# Fitting a nanobody to a phage baseplate plug protein

This site posed a mixed chemical problem: strands bearing hydrophobic side chains lay among polar loops and an acidic helix. A binder had to cover nonpolar surface while leaving nearby polar groups with partners or access to water. The target was a phage baseplate plug family protein from Succinivibrio sp.

Target sequence: MVELSLINTPNQEFNAILNDQNCTIQVRFLGDNAYFSLWVDDDPIVQNVIMLPKEKILLYQSNFSGNFFIVDSTSPADNQSKPNYEELETRFKLYYLTDEEMQEIETD

Starting nanobody (VHH): QVQLVESGGGLVQAGGSLRLSCAASGIISTILTMGWYRQAPGKERELVAGINVYTGIAYYADSVKGRFTISRDNAKNTVYLQMNSLKPEDTAVYYCAAADIGSNRYTYWGQGTQVTVSS

Backbone model:
Amino acid sequence: MVELSLINTPNQEFNAILNDQNCTIQVRFLGDNAYFSLWVDDDPIVQNVIMLPKEKILLYQSNFSGNFFIVDSTSPADNQSKPNYEELETRFKLYYLTDEEMQEIETD
Amino acid sequence: QVQLVESGGGLVQAGGSLRLSCAASGIISTILTMGWYRQAPGKERELVAGINVYTGIAYYADSVKGRFTISRDNAKNTVYLQMNSLKPEDTAVYYCAAADIGSNRYTYWGQGTQVTVSS
Repeated sequence: MVELSLINTPNQEFNAILNDQNCTIQVRFLGDNAYFSLWVDDDPIVQNVIMLPKEKILLYQSNFSGNFFIVDSTSPADNQSKPNYEELETRFKLYYLTDEEMQEIETD
Repeated sequence: QVQLVESGGGLVQAGGSLRLSCAASGIISTILTMGWYRQAPGKERELVAGINVYTGIAYYADSVKGRFTISRDNAKNTVYLQMNSLKPEDTAVYYCAAADIGSNRYTYWGQGTQVTVSS
């Protein structure tokens, strides 16, 4: 799995190549919640999906290979906090998992 | 499946030290968090310490901060708990636990190892 570096800002956009997919990723805060948007080769995959800790971000089937998780790295698995933008560089980590890695995680 | 094997428990006098080990095996590529819980008789199981095995960021219960140190050897897939300045209140069964990324629970647990601190 791959860690995607975030910066401490309420709105950011960056590019990444993930499993040969040319991704554009946006993380945007509206009020107290973080929202995720993804494009592949400028085609939208999802827009403004809420980022909840320890839940896969891509909830529905799409043409995108893999999925994403936001994790509170300073807290136990059973006591995760939702992200805030002041701690994105130090505490809240974004991970990309391949479809193979997603299969290793029980979904029920 | 993931298997966790604990070792290093025992009897020690107050003020002494012990080092616990937890070796992980099986399908571990998606394990993000490993840690230690403890349970004294008649009490709820409680967090002691944990570590993000990818970043190395550690977290501790207030009752053990400054006395216990959690660490990981990535080459051996093993997590260690160095317990210093032990107190009788630290007497419990210590369990290793692990969670996959995307889980809000510790799904994998070791068998437990007894730590007894005599006054």

All structures and outcomes here were model predictions, not experimental results. Numbering runs sequentially along each chain and follows no antibody scheme. Each round began from the baseline, the best design so far, and only improvements were carried forward.

## Round 1: L to V at position 32, Y to K at position 106

The binder with V32 and K106 was predicted to bind about as strongly as the baseline. In CDR1, the shorter valine gave up packing against target V71 and Y95. In CDR3, lysine traded tyrosine's contacts with target P76 and A77 for a salt bridge to target D108, which may have offset the losses.

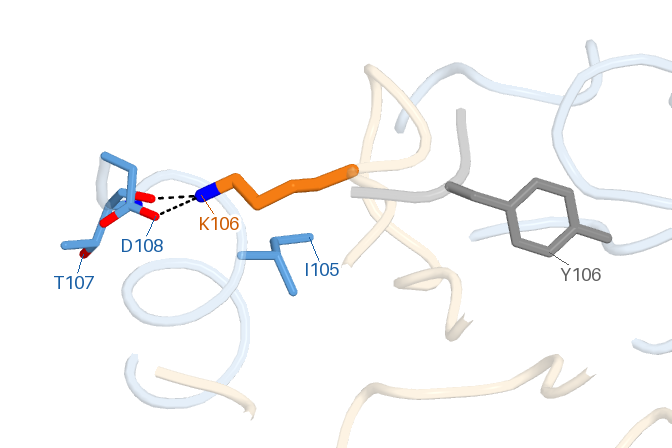
Y to K at position 106, with the old binder overlaid on the new pose, old side chain gray, new orange, and target I105, T107 and D108 blue. The close-ups each come from a single predicted structure, whose polar contacts are dashed; some don't hold up in repeat predictions, and the text doesn't count them.

## Round 2: V to I at position 53

Next to the baseline, the I53 variant was predicted to bind about equally well. Neither side chain at this CDR2 position kept contact with the target, so the extra carbon apparently had nothing to bury against.

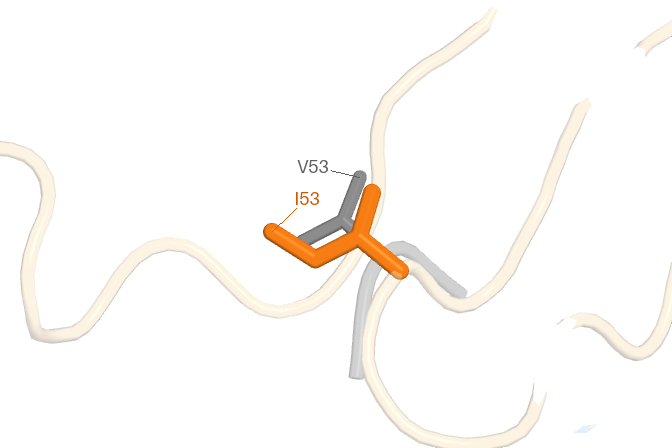
V to I at position 53, with no target residue near enough to draw.

## Round 3: I to D at position 101

The predicted effect of D101 on affinity was severely detrimental. The CDR3 isoleucine had rested on target M1, F69, V71, Y95 and L97, whereas the variant could not be placed reliably. Burying a carboxylate on that hydrophobic patch would probably strip away its water with little compensation.

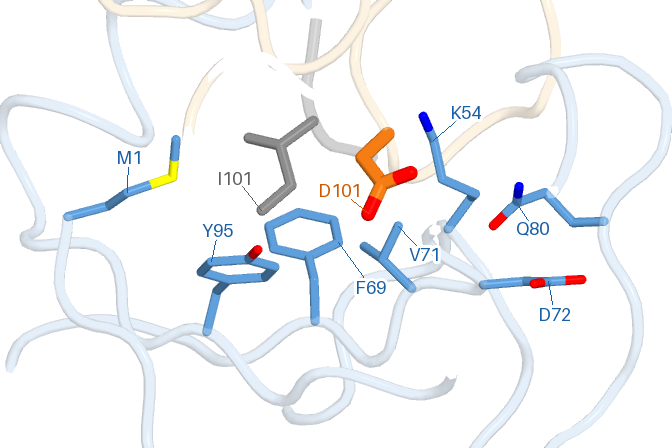
I to D at position 101, overlaid on the earlier pose near target F69, V71 and Y95.

## Round 4: L to M at position 32, Y to W at position 54

Putting M32 and W54 in the binder left predicted binding essentially unchanged. Methionine kept target V71 but lost Y95. In CDR2, tryptophan still lay against target M1 and Y95, without tyrosine's hydrogen bond to the M1 backbone.

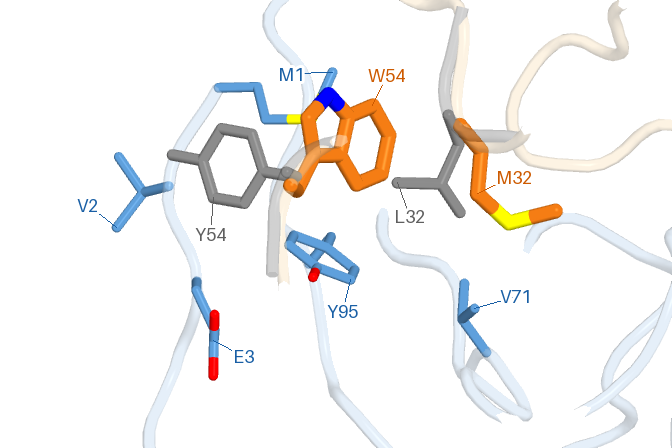
Y to W at position 54 and L to M at position 32, with target M1, V71 and Y95.

## Round 5: N to M at position 52, Y to A at position 106

With M52 and A106, the interface was expected to become far weaker. No reliable binding arrangement emerged. Binder N52 had only grazed target S73 and Y95, while binder Y106 had contacted target P76 and A77. Removing the ring or replacing the polar amide could each have been responsible.

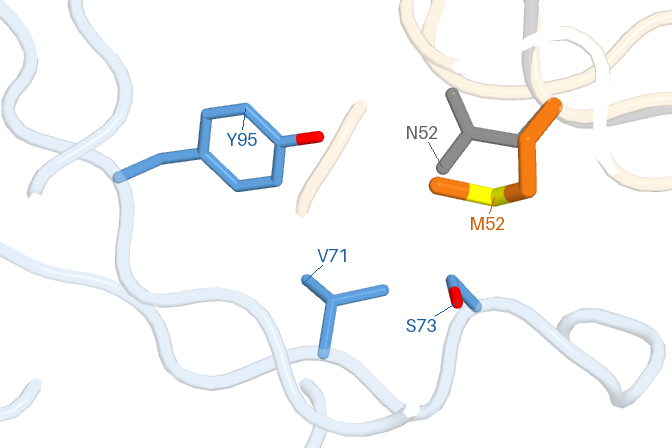
N to M at position 52, with target V71, S73 and Y95.

## Round 6: Y to F at position 59, I to R at position 101

The binder with F59 and R101 was predicted to bind far more weakly than the baseline. Its placement was uncertain. Binder Y59 had lain along target T74, S75 and P76. Putting a charge where binder I101 met the hydrophobic patch seemed the likelier cause, though the mutations were not separated.

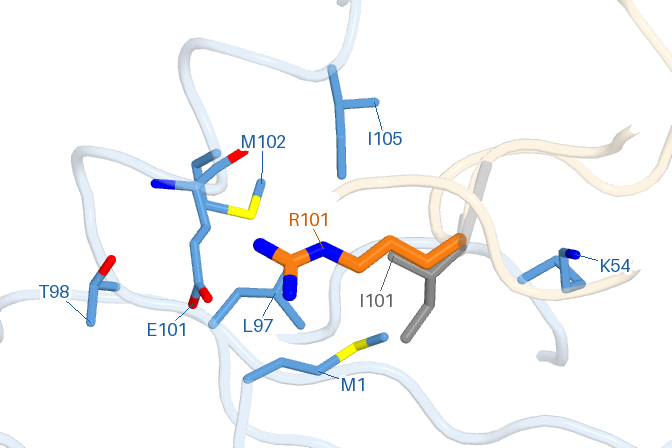
I to R at position 101, overlaid on the earlier pose near target M1, L97 and I105.

## Round 7: N to M at position 104

Compared with the baseline, the M104 variant was predicted to bind about equally well. The CDR3 asparagine had skimmed target K54, A77 and D78. Methionine settled against K54, perhaps too peripherally to matter.

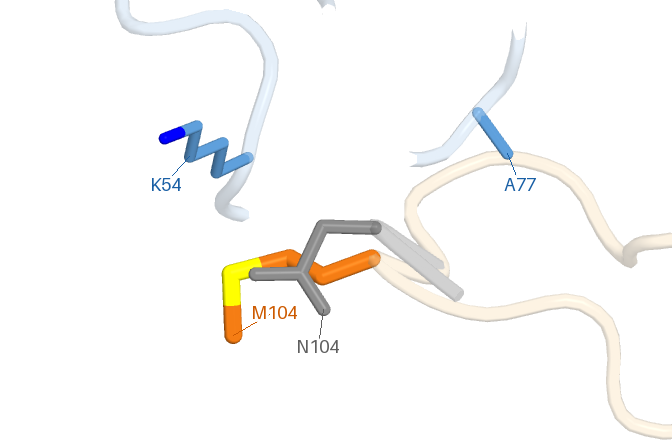
N to M at position 104, with target K54 and A77.

## Round 8: N to D at position 52, D to N at position 100

The predicted effect of D52 with N100 on affinity was beneficial, and both entered the baseline. In CDR2, aspartate turned glancing contacts into packing against target S73 and a hydrogen bond to Y95. In CDR3, where D100 had lacked a steady partner, asparagine met target I105 and hydrogen-bonded through its backbone to target K54.

Binder I101 also reached those two residues, and binder Y108 hydrogen-bonded to target D108. Removing a negative charge may have let CDR3 approach the target's acidic end, but neither mutation was tested alone.

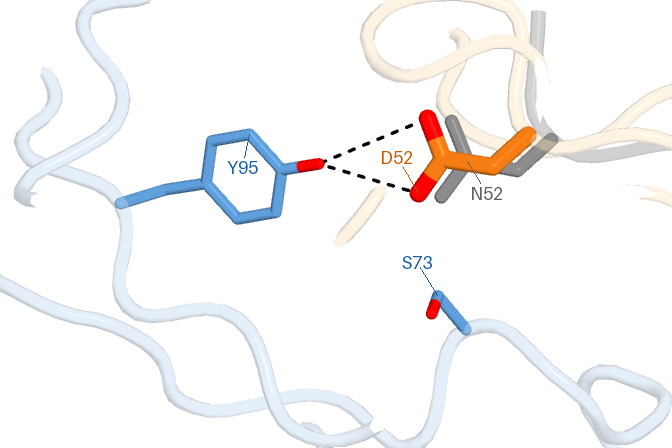
N to D at position 52, with target S73 and Y95.

## Round 9: I to L at position 57, I to D at position 101

Putting L57 and D101 in the binder greatly weakened predicted binding. Binder I57 had touched target S73 and T74, and binder I101 the hydrophobic patch, but the variant had no dependable pose. Aspartate alone had done similar damage in round 3, making it the probable cause.

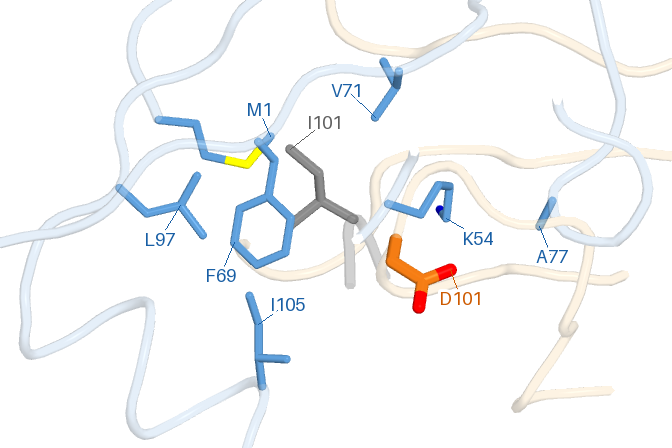
I to D at position 101, overlaid on the earlier pose near target F69, V71 and L97.

## Round 10: I to H at position 57

With H57, the interface was expected to become stronger, and the mutation was kept. Isoleucine had offered only packing against target S73 and T74. Histidine retained T74 and hydrogen-bonded to S73, suggesting that a polar ring better suited this hydroxyl-rich loop. Binder T55 also reached target S73, although binder I101 lost its backbone bond to target K54.

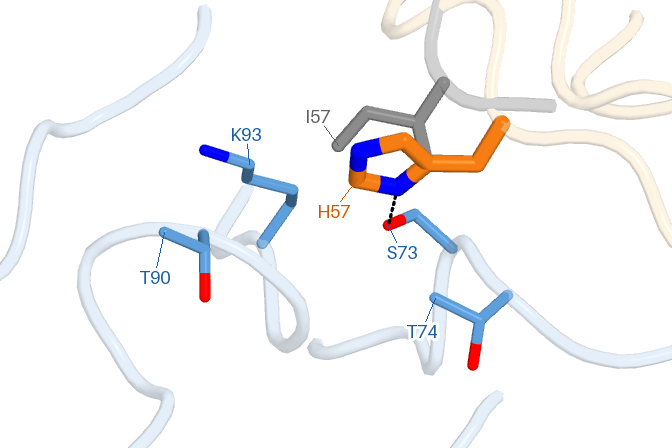
I to H at position 57, with target S73, T74, T90 and K93.

## Round 11: I to H at position 28, Y to F at position 108

The binder with H28 and F108 was predicted to bind more strongly and became the baseline. In CDR1, isoleucine had made no lasting contact, whereas histidine leaned on target E104 and hydrogen-bonded to target D108. Phenylalanine stayed against that aspartate without tyrosine's hydrogen bond.

Binder S29 switched its hydrogen bond from target E104 to E101, binder N100 bonded to the target I105 backbone, and binder I101 regained target K54. Better engagement of the acidic end plausibly explained the pair's gain.

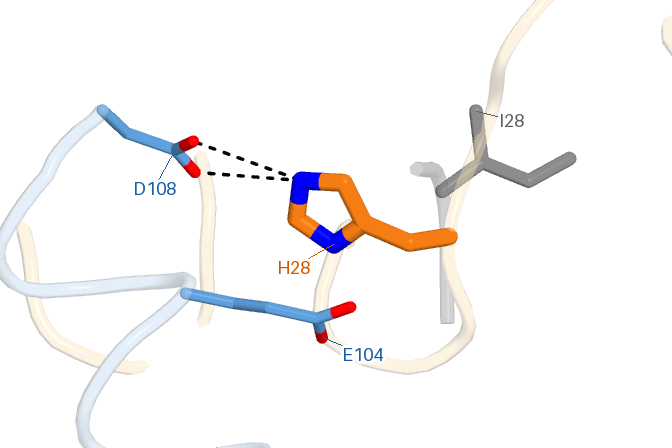
I to H at position 28, with target E104 and D108.

## Round 12: N to R at position 104, Y to L at position 106

Next to the baseline, the variant with R104 and L106 was predicted to bind about equally well. Leucine lost tyrosine's hold on target A77. Arginine, replacing a loosely engaged asparagine, formed a salt bridge with target E55 and hydrogen bonds to the backbones of target P53 and D78. Gain and loss may have cancelled.

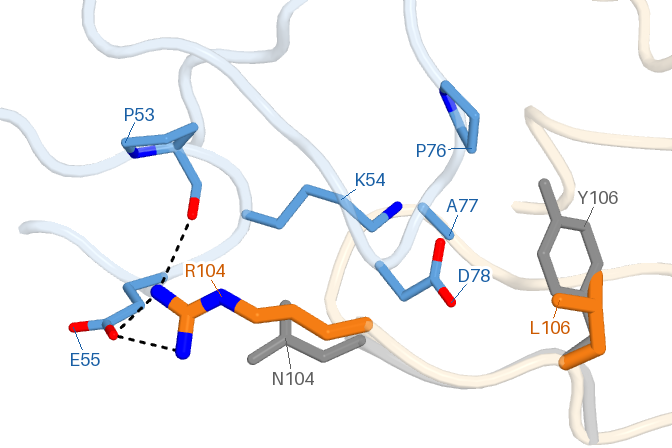
N to R at position 104 and Y to L at position 106, with target P53, E55, A77 and D78.

## Round 13: Y to K at position 106

The predicted effect of K106 alone on affinity was severely detrimental. Lysine surrendered the packing and hydrogen bond at target A77 and merely brushed target D108. Binder N100 also lost its hydrogen bonds to target I105 and D108. In round 1, on a different background, lysine had formed a salt bridge, and its absence here may explain the contrast.

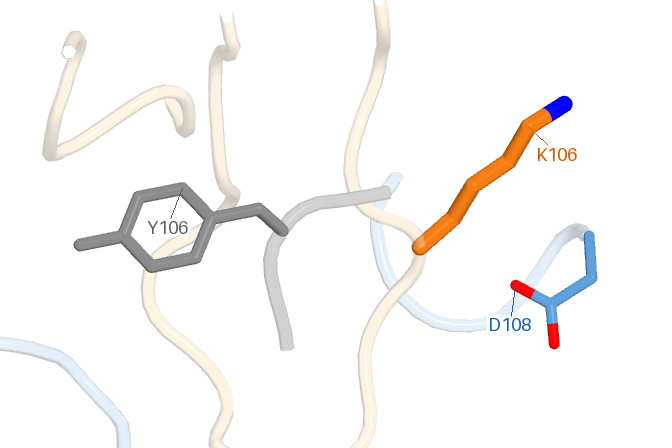
Y to K at position 106 near target D108, with the old binder overlaid on the new pose.

## Round 14: H to K at position 28

Putting K28 in the binder left predicted binding much as it was. Lysine kept the packing against target E104 and replaced the hydrogen bond to target D108 with a salt bridge. Either polar partner apparently served this carboxylate.

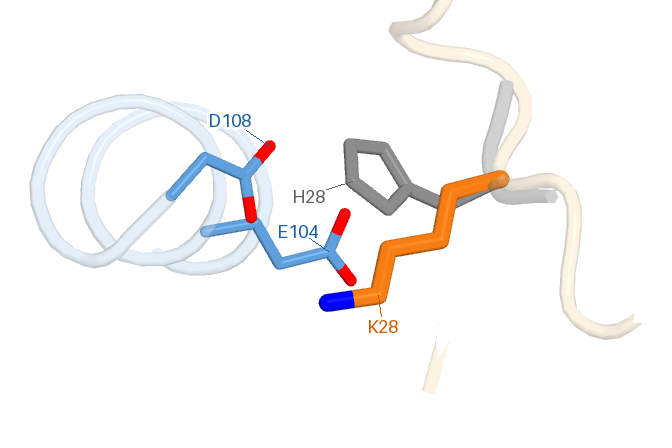
H to K at position 28, with target E104 and D108.

## Round 15: N to S at position 104, Y to R at position 106

With S104 and R106, the interface was expected to become far weaker. Arginine left target A77 and only grazed T107 and D108, while binder N100 again lost hydrogen bonds. Serine found no steady partner, so the compensation suggested in round 12 was presumably missing.

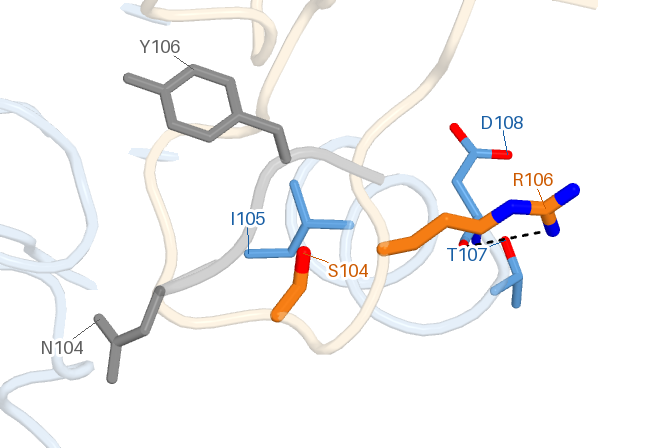
Y to R at position 106 and N to S at position 104 near target I105, T107 and D108, with the old binder overlaid on the new pose.

## Round 16: N to W at position 100, F to M at position 108

The binder with W100 and M108 was predicted to bind far more weakly than the baseline. Tryptophan still touched target I105 but lacked asparagine's hydrogen bonds to target K54, I105 and D108. Methionine lost target D108, and binder I101 lost target K54 and I105. The bulky indole may have disrupted this network, though methionine's share remained unknown.

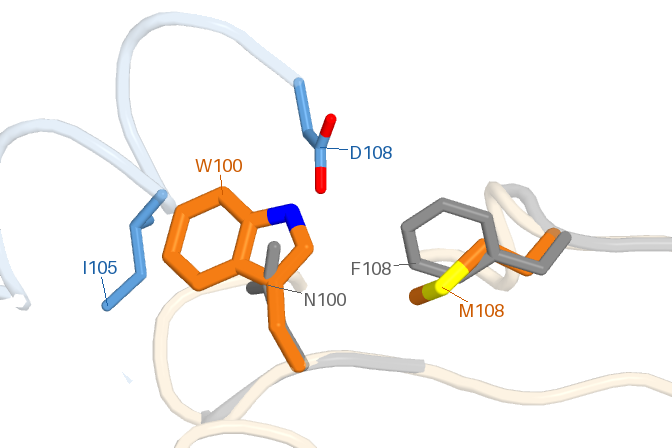
N to W at position 100 and F to M at position 108, with target I105 and D108.

## Round 17: D to E at position 52, Y to F at position 59

Compared with the baseline, the variant with E52 and F59 was predicted to bind worse. Glutamate kept target S73 and phenylalanine kept target T74, S75 and P76, so their own contacts did not explain the decline. Elsewhere, binder T55 lost target S73 and binder N100 its bond to target I105, hinting at a small shift.

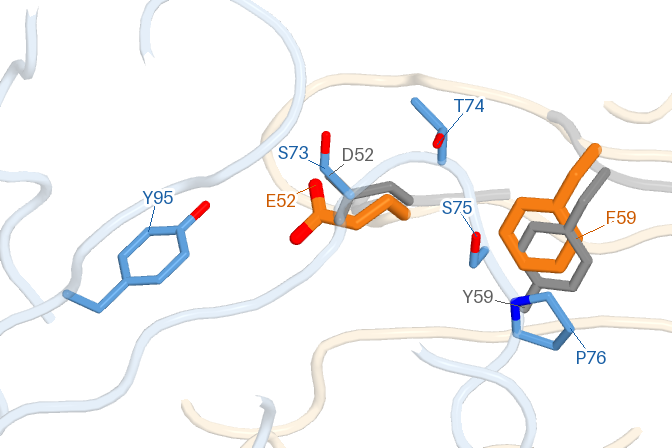
Y to F at position 59 and D to E at position 52, with target S73 through P76 and Y95.

## Round 18: T to L at position 30

Essentially no effect on affinity was expected from L30. This CDR1 leucine kept threonine's contacts with target E101 and I105 and added M1, L97 and E104. Binder S29 lost its hydrogen bond to target E101, perhaps offsetting the broader packing.

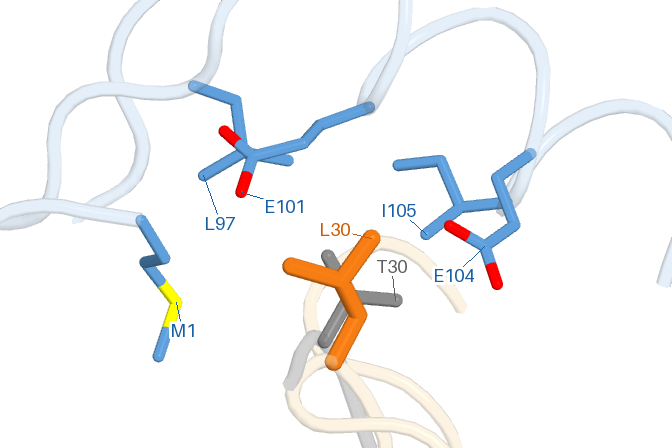
T to L at position 30, with target M1, L97, E101, E104 and I105.

## Round 19: Y to N at position 59, N to K at position 104

Putting N59 and K104 in the binder left predicted binding about the same. Asparagine retained packing against target S75 and P76 and hydrogen-bonded to the T74 backbone. Lysine added a salt bridge to target E55, which could have masked a cost of losing the ring.

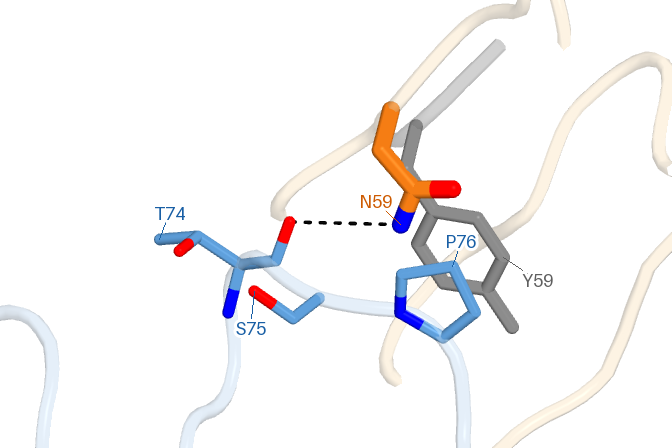
Y to N at position 59, with target T74, S75 and P76.

## The final design

The best design came from round 11 and was predicted to bind far better than the start. It carried I to H at position 28, N to D at position 52, I to H at position 57, D to N at position 100 and Y to F at position 108.

Final sequence: QVQLVESGGGLVQAGGSLRLSCAASGIHSTILTMGWYRQAPGKERELVAGIDVYTGHAYYADSVKGRFTISRDNAKNTVYLQMNSLKPEDTAVYYCAAANIGSNRYTFWGQGTQVTVSS

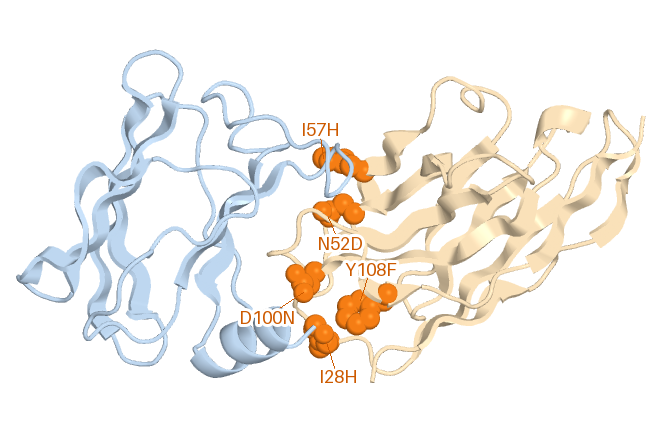
The final complex, with the target pale blue, the binder pale orange and side chains differing from the start as orange spheres.

## What this target wanted from a binder

The predictions favored hydrophobic I101 on the binder, covering target F69, V71, Y95, L97 and I105, with polar partners around it. Histidine at binder position 57 suited target S73 and T74, and histidine or lysine at 28 suited target E104 and D108. The compact polar residues D52 and N100 were favored as a pair, while binder F108 was favored only in a joint test with H28. Binder Y106 held target A77, and its replacement was tolerated only when a new salt bridge appeared.

Binder positions 30, 53 and 104 accepted larger hydrophobic side chains without predicted benefit. The predictions disfavored charge at 101, uncompensated loss of Y106, bulky W100 paired with M108, and the longer E52 paired with F59.